# Design review: a nanobody against copper resistance protein CopC

The target was copper resistance protein CopC from an unclassified Alteromonas, and the binder was a 116-residue nanobody (VHH).

Target sequence: MAIVAGFSQQVLAHVSVTDTTPEDNAMLMASPENVSLTFSKASRVAKLTMKNSQGEKLETDFSPTKEAVVNFTLPISKLNPDTYTVDVTFFGEDGHKMKHSFSFMVH

Starting nanobody: EVQLQASGGGLVQAGGSLRLSCAASRSLSGLIFAGWYRQAPGKQRELVASIAFGGITFYPDSVKGRFAISRDNAENTVYLQMNSLKPEDTAVYYCNTDYDDDDDFWGQGTQVTVSS

Co-folded model of the target and the binder:
Amino acid sequence: MAIVAGFSQQVLAHVSVTDTTPEDNAMLMASPENVSLTFSKASRVAKLTMKNSQGEKLETDFSPTKEAVVNFTLPISKLNPDTYTVDVTFFGEDGHKMKHSFSFMVH
Amino acid sequence: EVQLQASGGGLVQAGGSLRLSCAASRSLSGLIFAGWYRQAPGKQRELVASIAFGGITFYPDSVKGRFAISRDNAENTVYLQMNSLKPEDTAVYYCNTDYDDDDDFWGQGTQVTVSS
């Protein structure tokens, strides 16, 4: 009885977000100048939306990336005190659509 | 709100072909992603074809060369052409679209059954 000791190669194909700025659930005393994400592998960023606590979308200068990137940074305008949610849609090389969400508060 | 109408499923003999349609209630302008997924009983939903912004397509090896995704902007419709069908392709097929200015939307499933 020989089971080939299988390495499950499928488990390691996913791309994840390894870091954000602001950090998820951060409480900031001032408006951040940027939002950013770091990916575990280079990814194409297709959509980024930022909403306030009322669910209203903020205008940003977001443009989809032309090439895959490990680090993505979006400069943003000064934010009023509120809680903000950032939703990002991105694609890895395997064609899967992936999403990530993080929030922060500006005091 | 976007509605997606998936159609074109049915029963087909192995080696046959089917064309699935996913008709959107809005223009495809601003579409960043359209994808076809399938789910067989007891299995996880899996992506079988996609077209993303920049016109980049993807197919997993299990269907590559047999399946083709396309879009018709005039008809607001995304298609999946399925050729050389195998019994293993039997599943419920779902379409999904995502736009730069809205959340993603899912169509209802359409059953594809491939018999020997």

The site on CopC lay mainly on strands, where the basic residues R44, K47, K51, K97 and K99 accompanied the nonpolar A46 and F91. Loops added K57, P64, T65, E93 and D94. Numbering is sequential along each chain and follows no antibody scheme.

All structures were modelled, and every effect on binding came from a computed score rather than a measurement. Each round tested a mutation on the incumbent, the best design up to that point.

## CDR2 and the residues facing CopC K97

Round 1 made S50->L in CDR2, where the serine only grazed CopC G95. The mutation was predicted to be severely damaging and was dropped. The nanobody could no longer be placed with confidence, so there were no reliable new contacts to inspect. Leucine may have been too large for a position so near the target backbone.

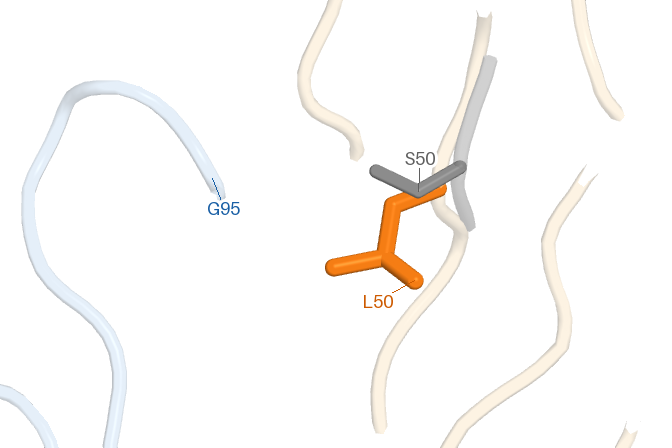
S50->L is shown beside CopC G95, with the old side chain in gray, the new one in orange and the target in blue. Only one of the repeated predictions is pictured each time, with dashes for its possible hydrogen bonds; only those that persist from model to model count as bonds in the text.

Round 2 tried D98->E in CDR3. The aspartate formed salt bridges with target K47 and K97 and lay against the latter. The change was predicted to be tolerated, without gain, so D98 stayed. Glutamate kept those bridges, reached target K99 and hydrogen-bonded to T89, but binder D104 lost its own bridge to K99. The longer acid seemed mostly to redistribute the charge pairing.

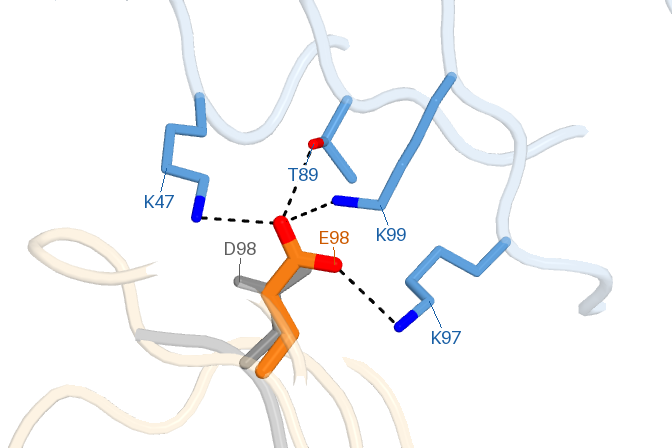
D98->E is shown among CopC K47, T89, K97 and K99.

In round 3, I56->F replaced a CDR2 isoleucine that rested against target R44. The two designs were about level by the score, and the incumbent stood. Phenylalanine leaned on the same arginine and found no further partner for its larger surface.

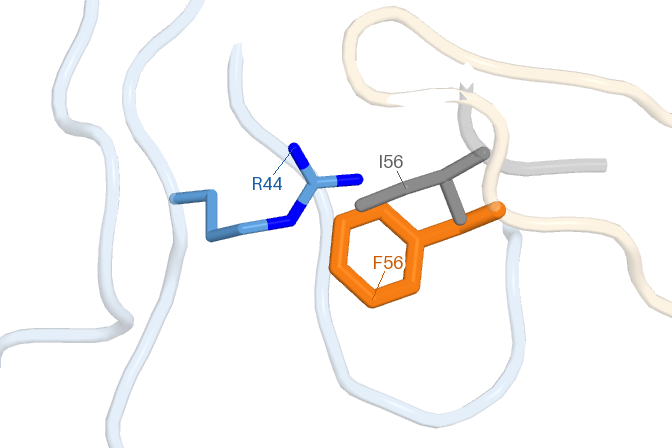
I56->F is shown next to CopC R44.

Round 4 introduced D98->H at the aspartate paired with target K47 and K97. This was expected to reduce affinity and was not kept. Histidine touched and hydrogen-bonded to K97 but made no salt bridges. Target K47 also lost its contacts with binder I32 and Y99, while gaining a backbone hydrogen bond from binder D100. A largely neutral ring was probably a poor substitute for a negative charge among lysines.

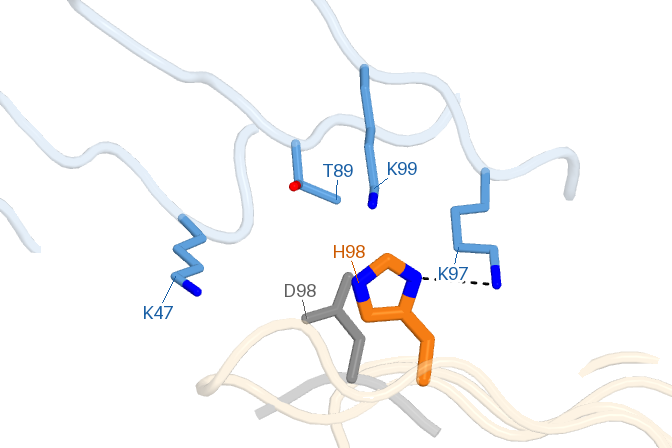
D98->H is shown with CopC K47, T89, K97 and K99.

## Around CopC F91 and its neighbouring loops

Round 5 tested F33->L in CDR1, where the ring lay against target F91 and K97. The variant was inferior by the score and was set aside. Leucine retained only the K97 contact. Binder F58 now touched target F91, but binder F53 lost its hold on target R44. The aromatic ring may have been needed to span F91 and K97 and keep CDR2 seated.

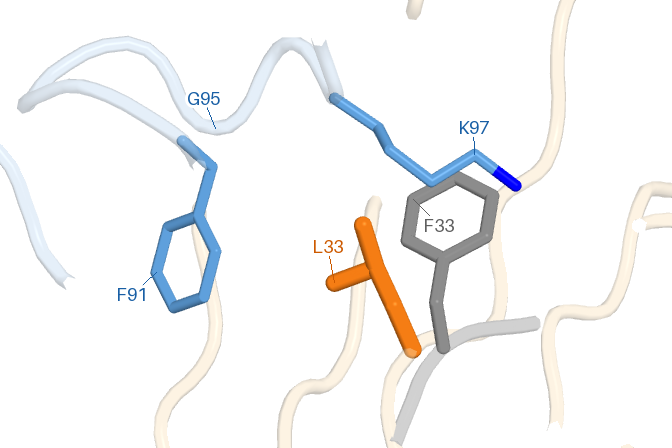
F33->L is shown with CopC F91, G95 and K97.

Round 6 made F53->Y in CDR2. The phenylalanine nestled among target R44, A46, P64 and F91, with a backbone hydrogen bond to R44. The mutation was expected to enhance affinity and entered the incumbent. Tyrosine preserved these contacts and added hydrogen bonds to the backbone of target V45 and T65. The likely benefit was that its hydroxyl found polar partners without sacrificing the fit of the ring.

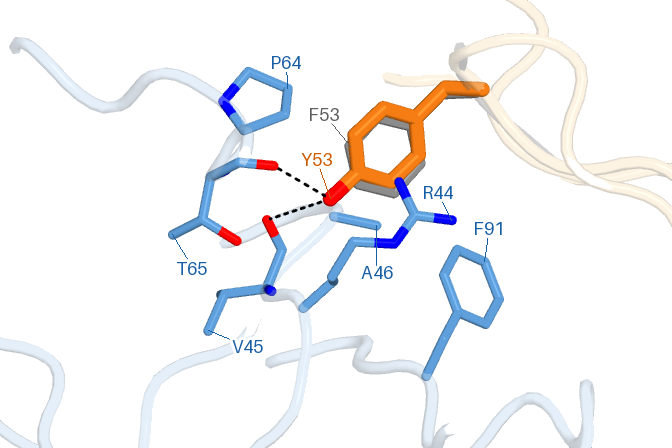
F53->Y is shown amid CopC R44, V45, A46, P64, T65 and F91.

Round 7 applied F33->Y to the CDR1 ring contacting target F91 and K97. It was predicted to be damaging, and F33 remained. Tyrosine met the same residues without gaining a hydrogen bond. Binder A52 lost touch with target F91, while binder D104 settled against K97. A hydroxyl can be costly to bury without a partner, which may explain the contrast with position 53.

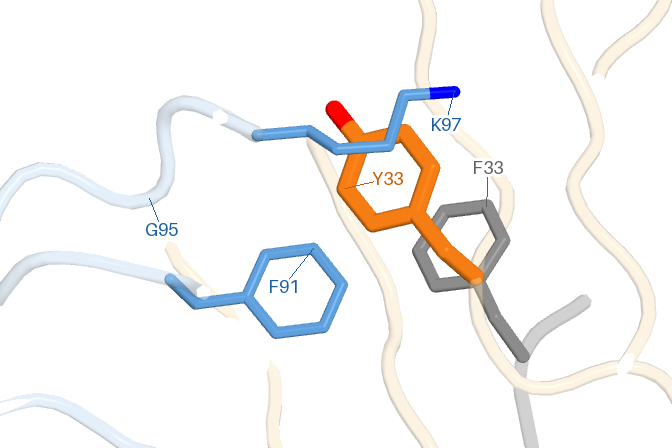
F33->Y is shown beside CopC F91, G95 and K97.

In round 8, F58->N changed a CDR2 ring that lay over target D94 and G95. The result was superior by the score, and N58 was carried forward alongside Y53. Asparagine touched the same residues, so the contacts did not explain the gain. A small amide may have suited this acidic, polar patch better than a hydrophobic ring.

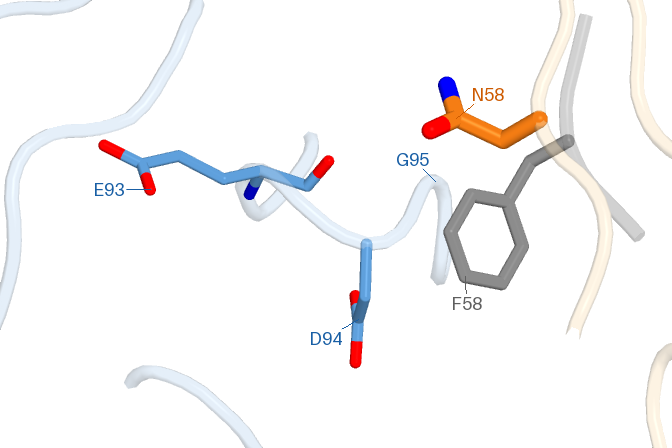
F58->N is shown with CopC E93, D94 and G95.

Round 9 tried G54->V at a CDR2 glycine with no persistent target contact. Affinity was expected to fall sharply, and the glycine was retained. Valine brushed target R44, and binder Y53 gained packing against T65, neither of which accounted for the loss. Glycine permits backbone angles that valine disfavours, so the loop may have depended on it for its shape.

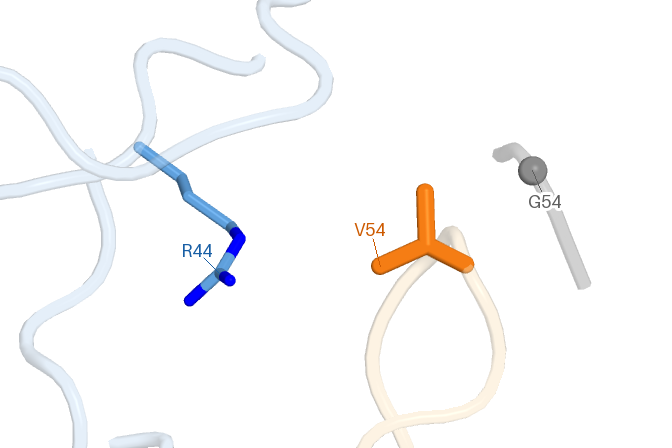
G54->V is shown near CopC R44.

## CDR3 and the CopC lysines

Round 10 made D103->G in the acidic stretch of CDR3, where the aspartate had only glancing contact with target K47. The mutation was predicted to be advantageous and joined Y53 and N58 in the incumbent. Glycine itself stayed marginal to K47, but its neighbours changed partners. Binder D101 took over from D102 in making a backbone hydrogen bond to K47, and D102 formed salt bridges with target K51 and K57. Added flexibility plausibly let the loop place its remaining acids better.

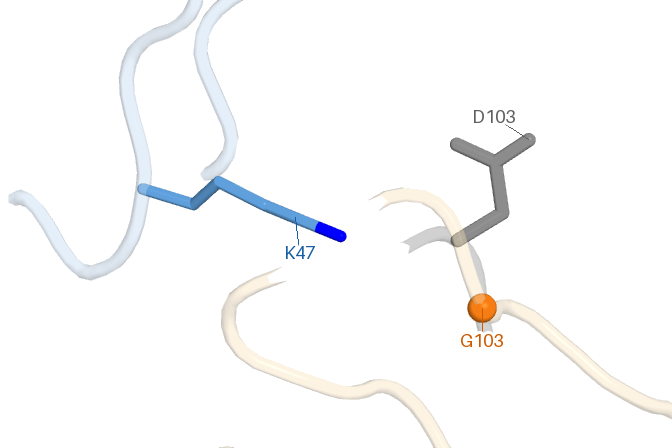
D103->G is shown beside CopC K47.

Round 11 tested D98->N, at an aspartate that by then bridged to target K47, K97 and K99. The variant was far inferior by the score and was discarded. Asparagine lay against K97 and hydrogen-bonded to it, but the salt bridges were gone. Because the two side chains are nearly the same size, this pointed to charge as the requirement, consistent with the glutamate and histidine results.

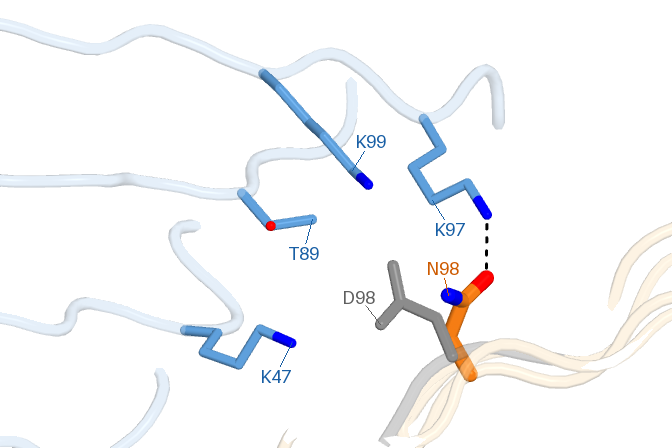
D98->N is shown among CopC K47, T89, K97 and K99.

In round 12, D104->M replaced the CDR3 aspartate paired with target K97 and K99. It was predicted to be highly damaging, leaving the incumbent unchanged. No dependable binding arrangement emerged. Loss of the charge pairing was a likely cause, although there were no trustworthy contacts to confirm it.

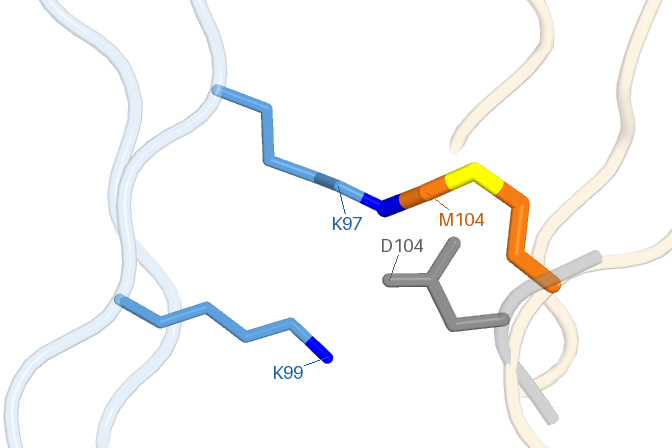
D104->M is shown with CopC K97 and K99.

## Across the strand face

Round 13 introduced S50->Y in CDR2, where the serine now hydrogen-bonded to the backbone of target G95. The mutation was expected to reduce affinity greatly and was rejected. Tyrosine pressed against G95 without that bond. Binder A52 parted from target F91, and binder Y53 lost its packing with R44 and its hydrogen bond to V45. Together with the leucine result, this suggested that bulk at position 50 pushed CDR2 out of place.

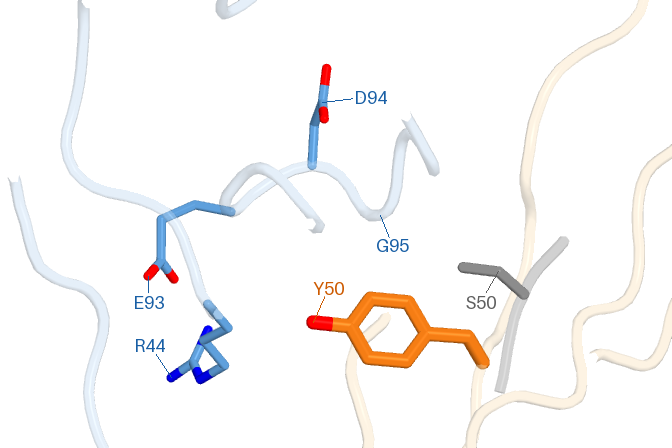
S50->Y is shown with CopC R44, E93, D94 and G95.

Round 14 made I32->N in CDR1, where isoleucine sat against target A46 and K47. The design was inferior by the score, so I32 stayed. Asparagine only skimmed target A46, K47 and F91. Binder D102 lost its bridge to K57, although binder D104 gained packing against K99. The methyl group of A46 and the hydrocarbon stem of K47 probably favoured a nonpolar partner.

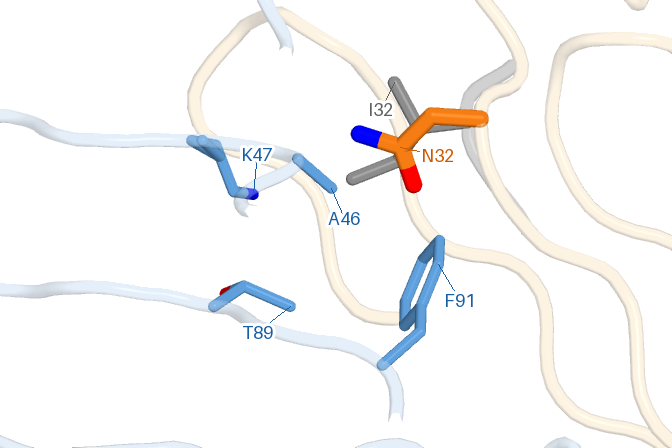
I32->N is shown near CopC A46, K47, T89 and F91.

Round 15 tried F33->Y on the incumbent that now included N58 and G103, with the phenylalanine still against target F91 and K97. Once more it was predicted to be damaging and was not adopted. Tyrosine held the same contacts, and this time binder D102 lost its bridge to target K51. Since the side effects differed between the two attempts, the unpartnered hydroxyl seemed the more plausible common cause.

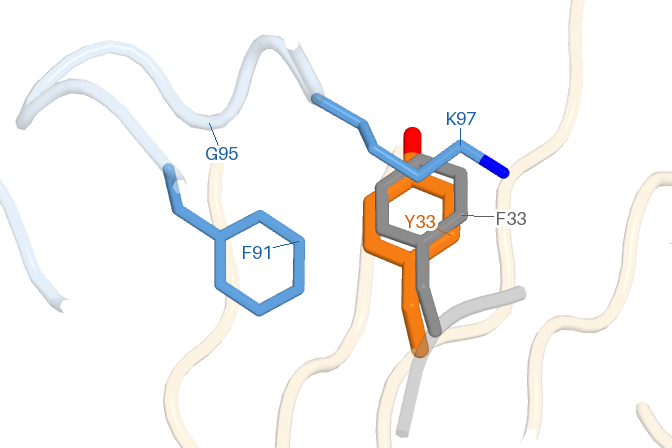
F33->Y is shown with CopC F91, G95 and K97.

Round 16 tested D104->Y at the aspartate bridging to target K97 and K99. By the score it was far inferior, and D104 was kept. Tyrosine rested on K97 with no salt bridge, and the nanobody shifted on the target. Binder I32 lost target A46, Y53 lost its packing with R44, and D98 lost its bridge to K99. Taken with the methionine result, this implied that the acid helped to position the whole interface.

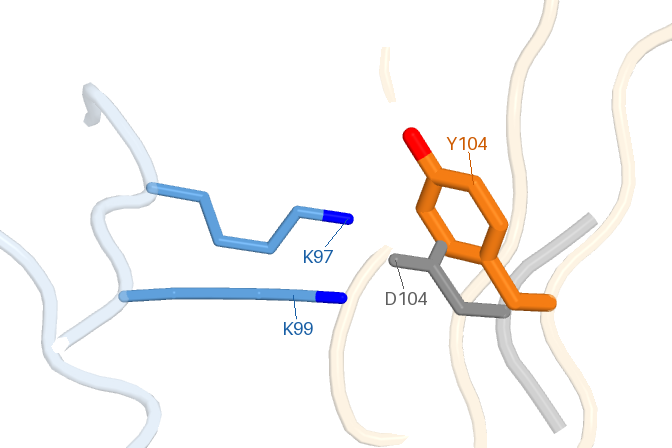
D104->Y is shown beside CopC K97 and K99.

## Beside CopC R44

Round 17 made I56->N at the CDR2 isoleucine lying against target R44. The mutation was predicted to be tolerated but did not displace the incumbent. Asparagine exchanged the packing for a hydrogen bond to the same arginine, apparently an even trade.

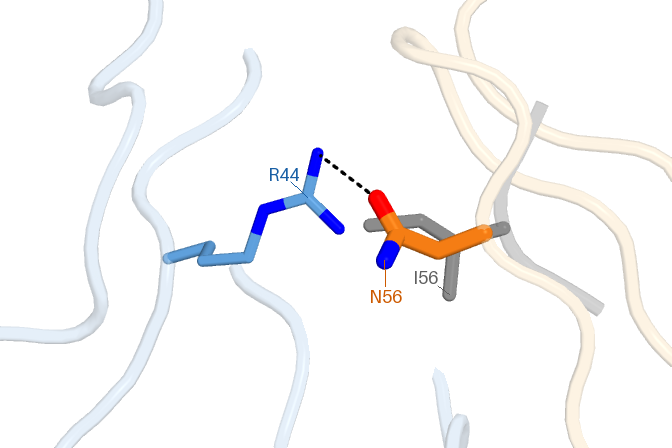
I56->N is shown next to CopC R44.

In round 18, I56->V shortened that same isoleucine beside target R44. Affinity was expected to stay about the same, and I56 was retained. Valine still touched the arginine. With aromatic, polar and smaller aliphatic residues all comparable, this position appeared to make few demands.

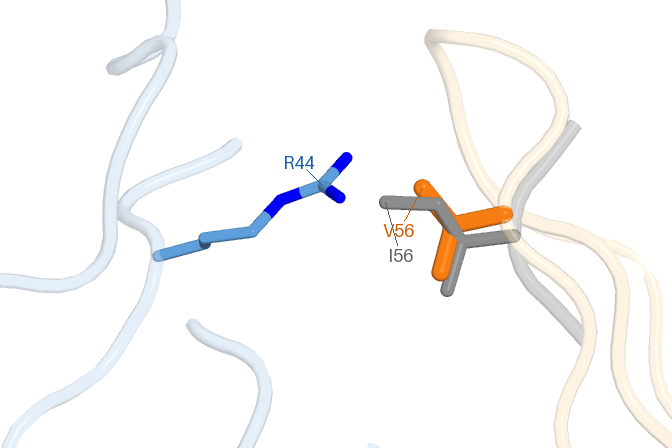
I56->V is shown with CopC R44.

## The interface as a whole

The best design carried F53->Y + F58->N + D103->G. Each mutation had been favoured in its own round, and together they were far superior to the start by the score, with a confidently modelled interface.

Final nanobody: EVQLQASGGGLVQAGGSLRLSCAASRSLSGLIFAGWYRQAPGKQRELVASIAYGGITNYPDSVKGRFAISRDNAENTVYLQMNSLKPEDTAVYYCNTDYDDDGDFWGQGTQVTVSS

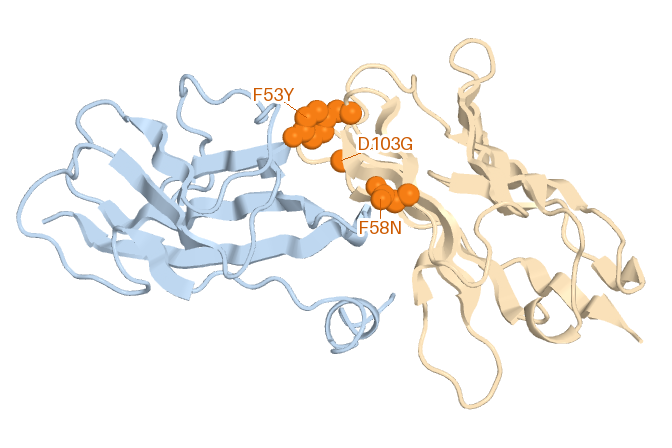
The whole final complex is shown with CopC in pale blue, the nanobody in pale orange and the side chains that differ from the start as orange spheres.

The predictions favoured a binder that met CopC's lysines with well-placed acids. Binder position 98 needed aspartate or glutamate facing target K47, K97 and K99, and position 104 did best as aspartate facing K97 and K99. Not every acid was useful, since glycine was preferred at 103, where it appeared to free binder D102 to reach target K51 and K57.

For packing, the predictions favoured binder isoleucine at 32 against target A46 and K47, phenylalanine at 33 against F91 and K97, and tyrosine at 53, where the hydroxyl reached the backbone of V45 and T65. Elsewhere in CDR2 they preferred the small serine at 50, glycine at 54 and polar asparagine at 58, while 56 accepted varied side chains. The changes to avoid were removing the charge at 98 or 104, adding bulk at 50 or 54, making 32 polar, and either replacing the ring at 33 with leucine or giving it a hydroxyl.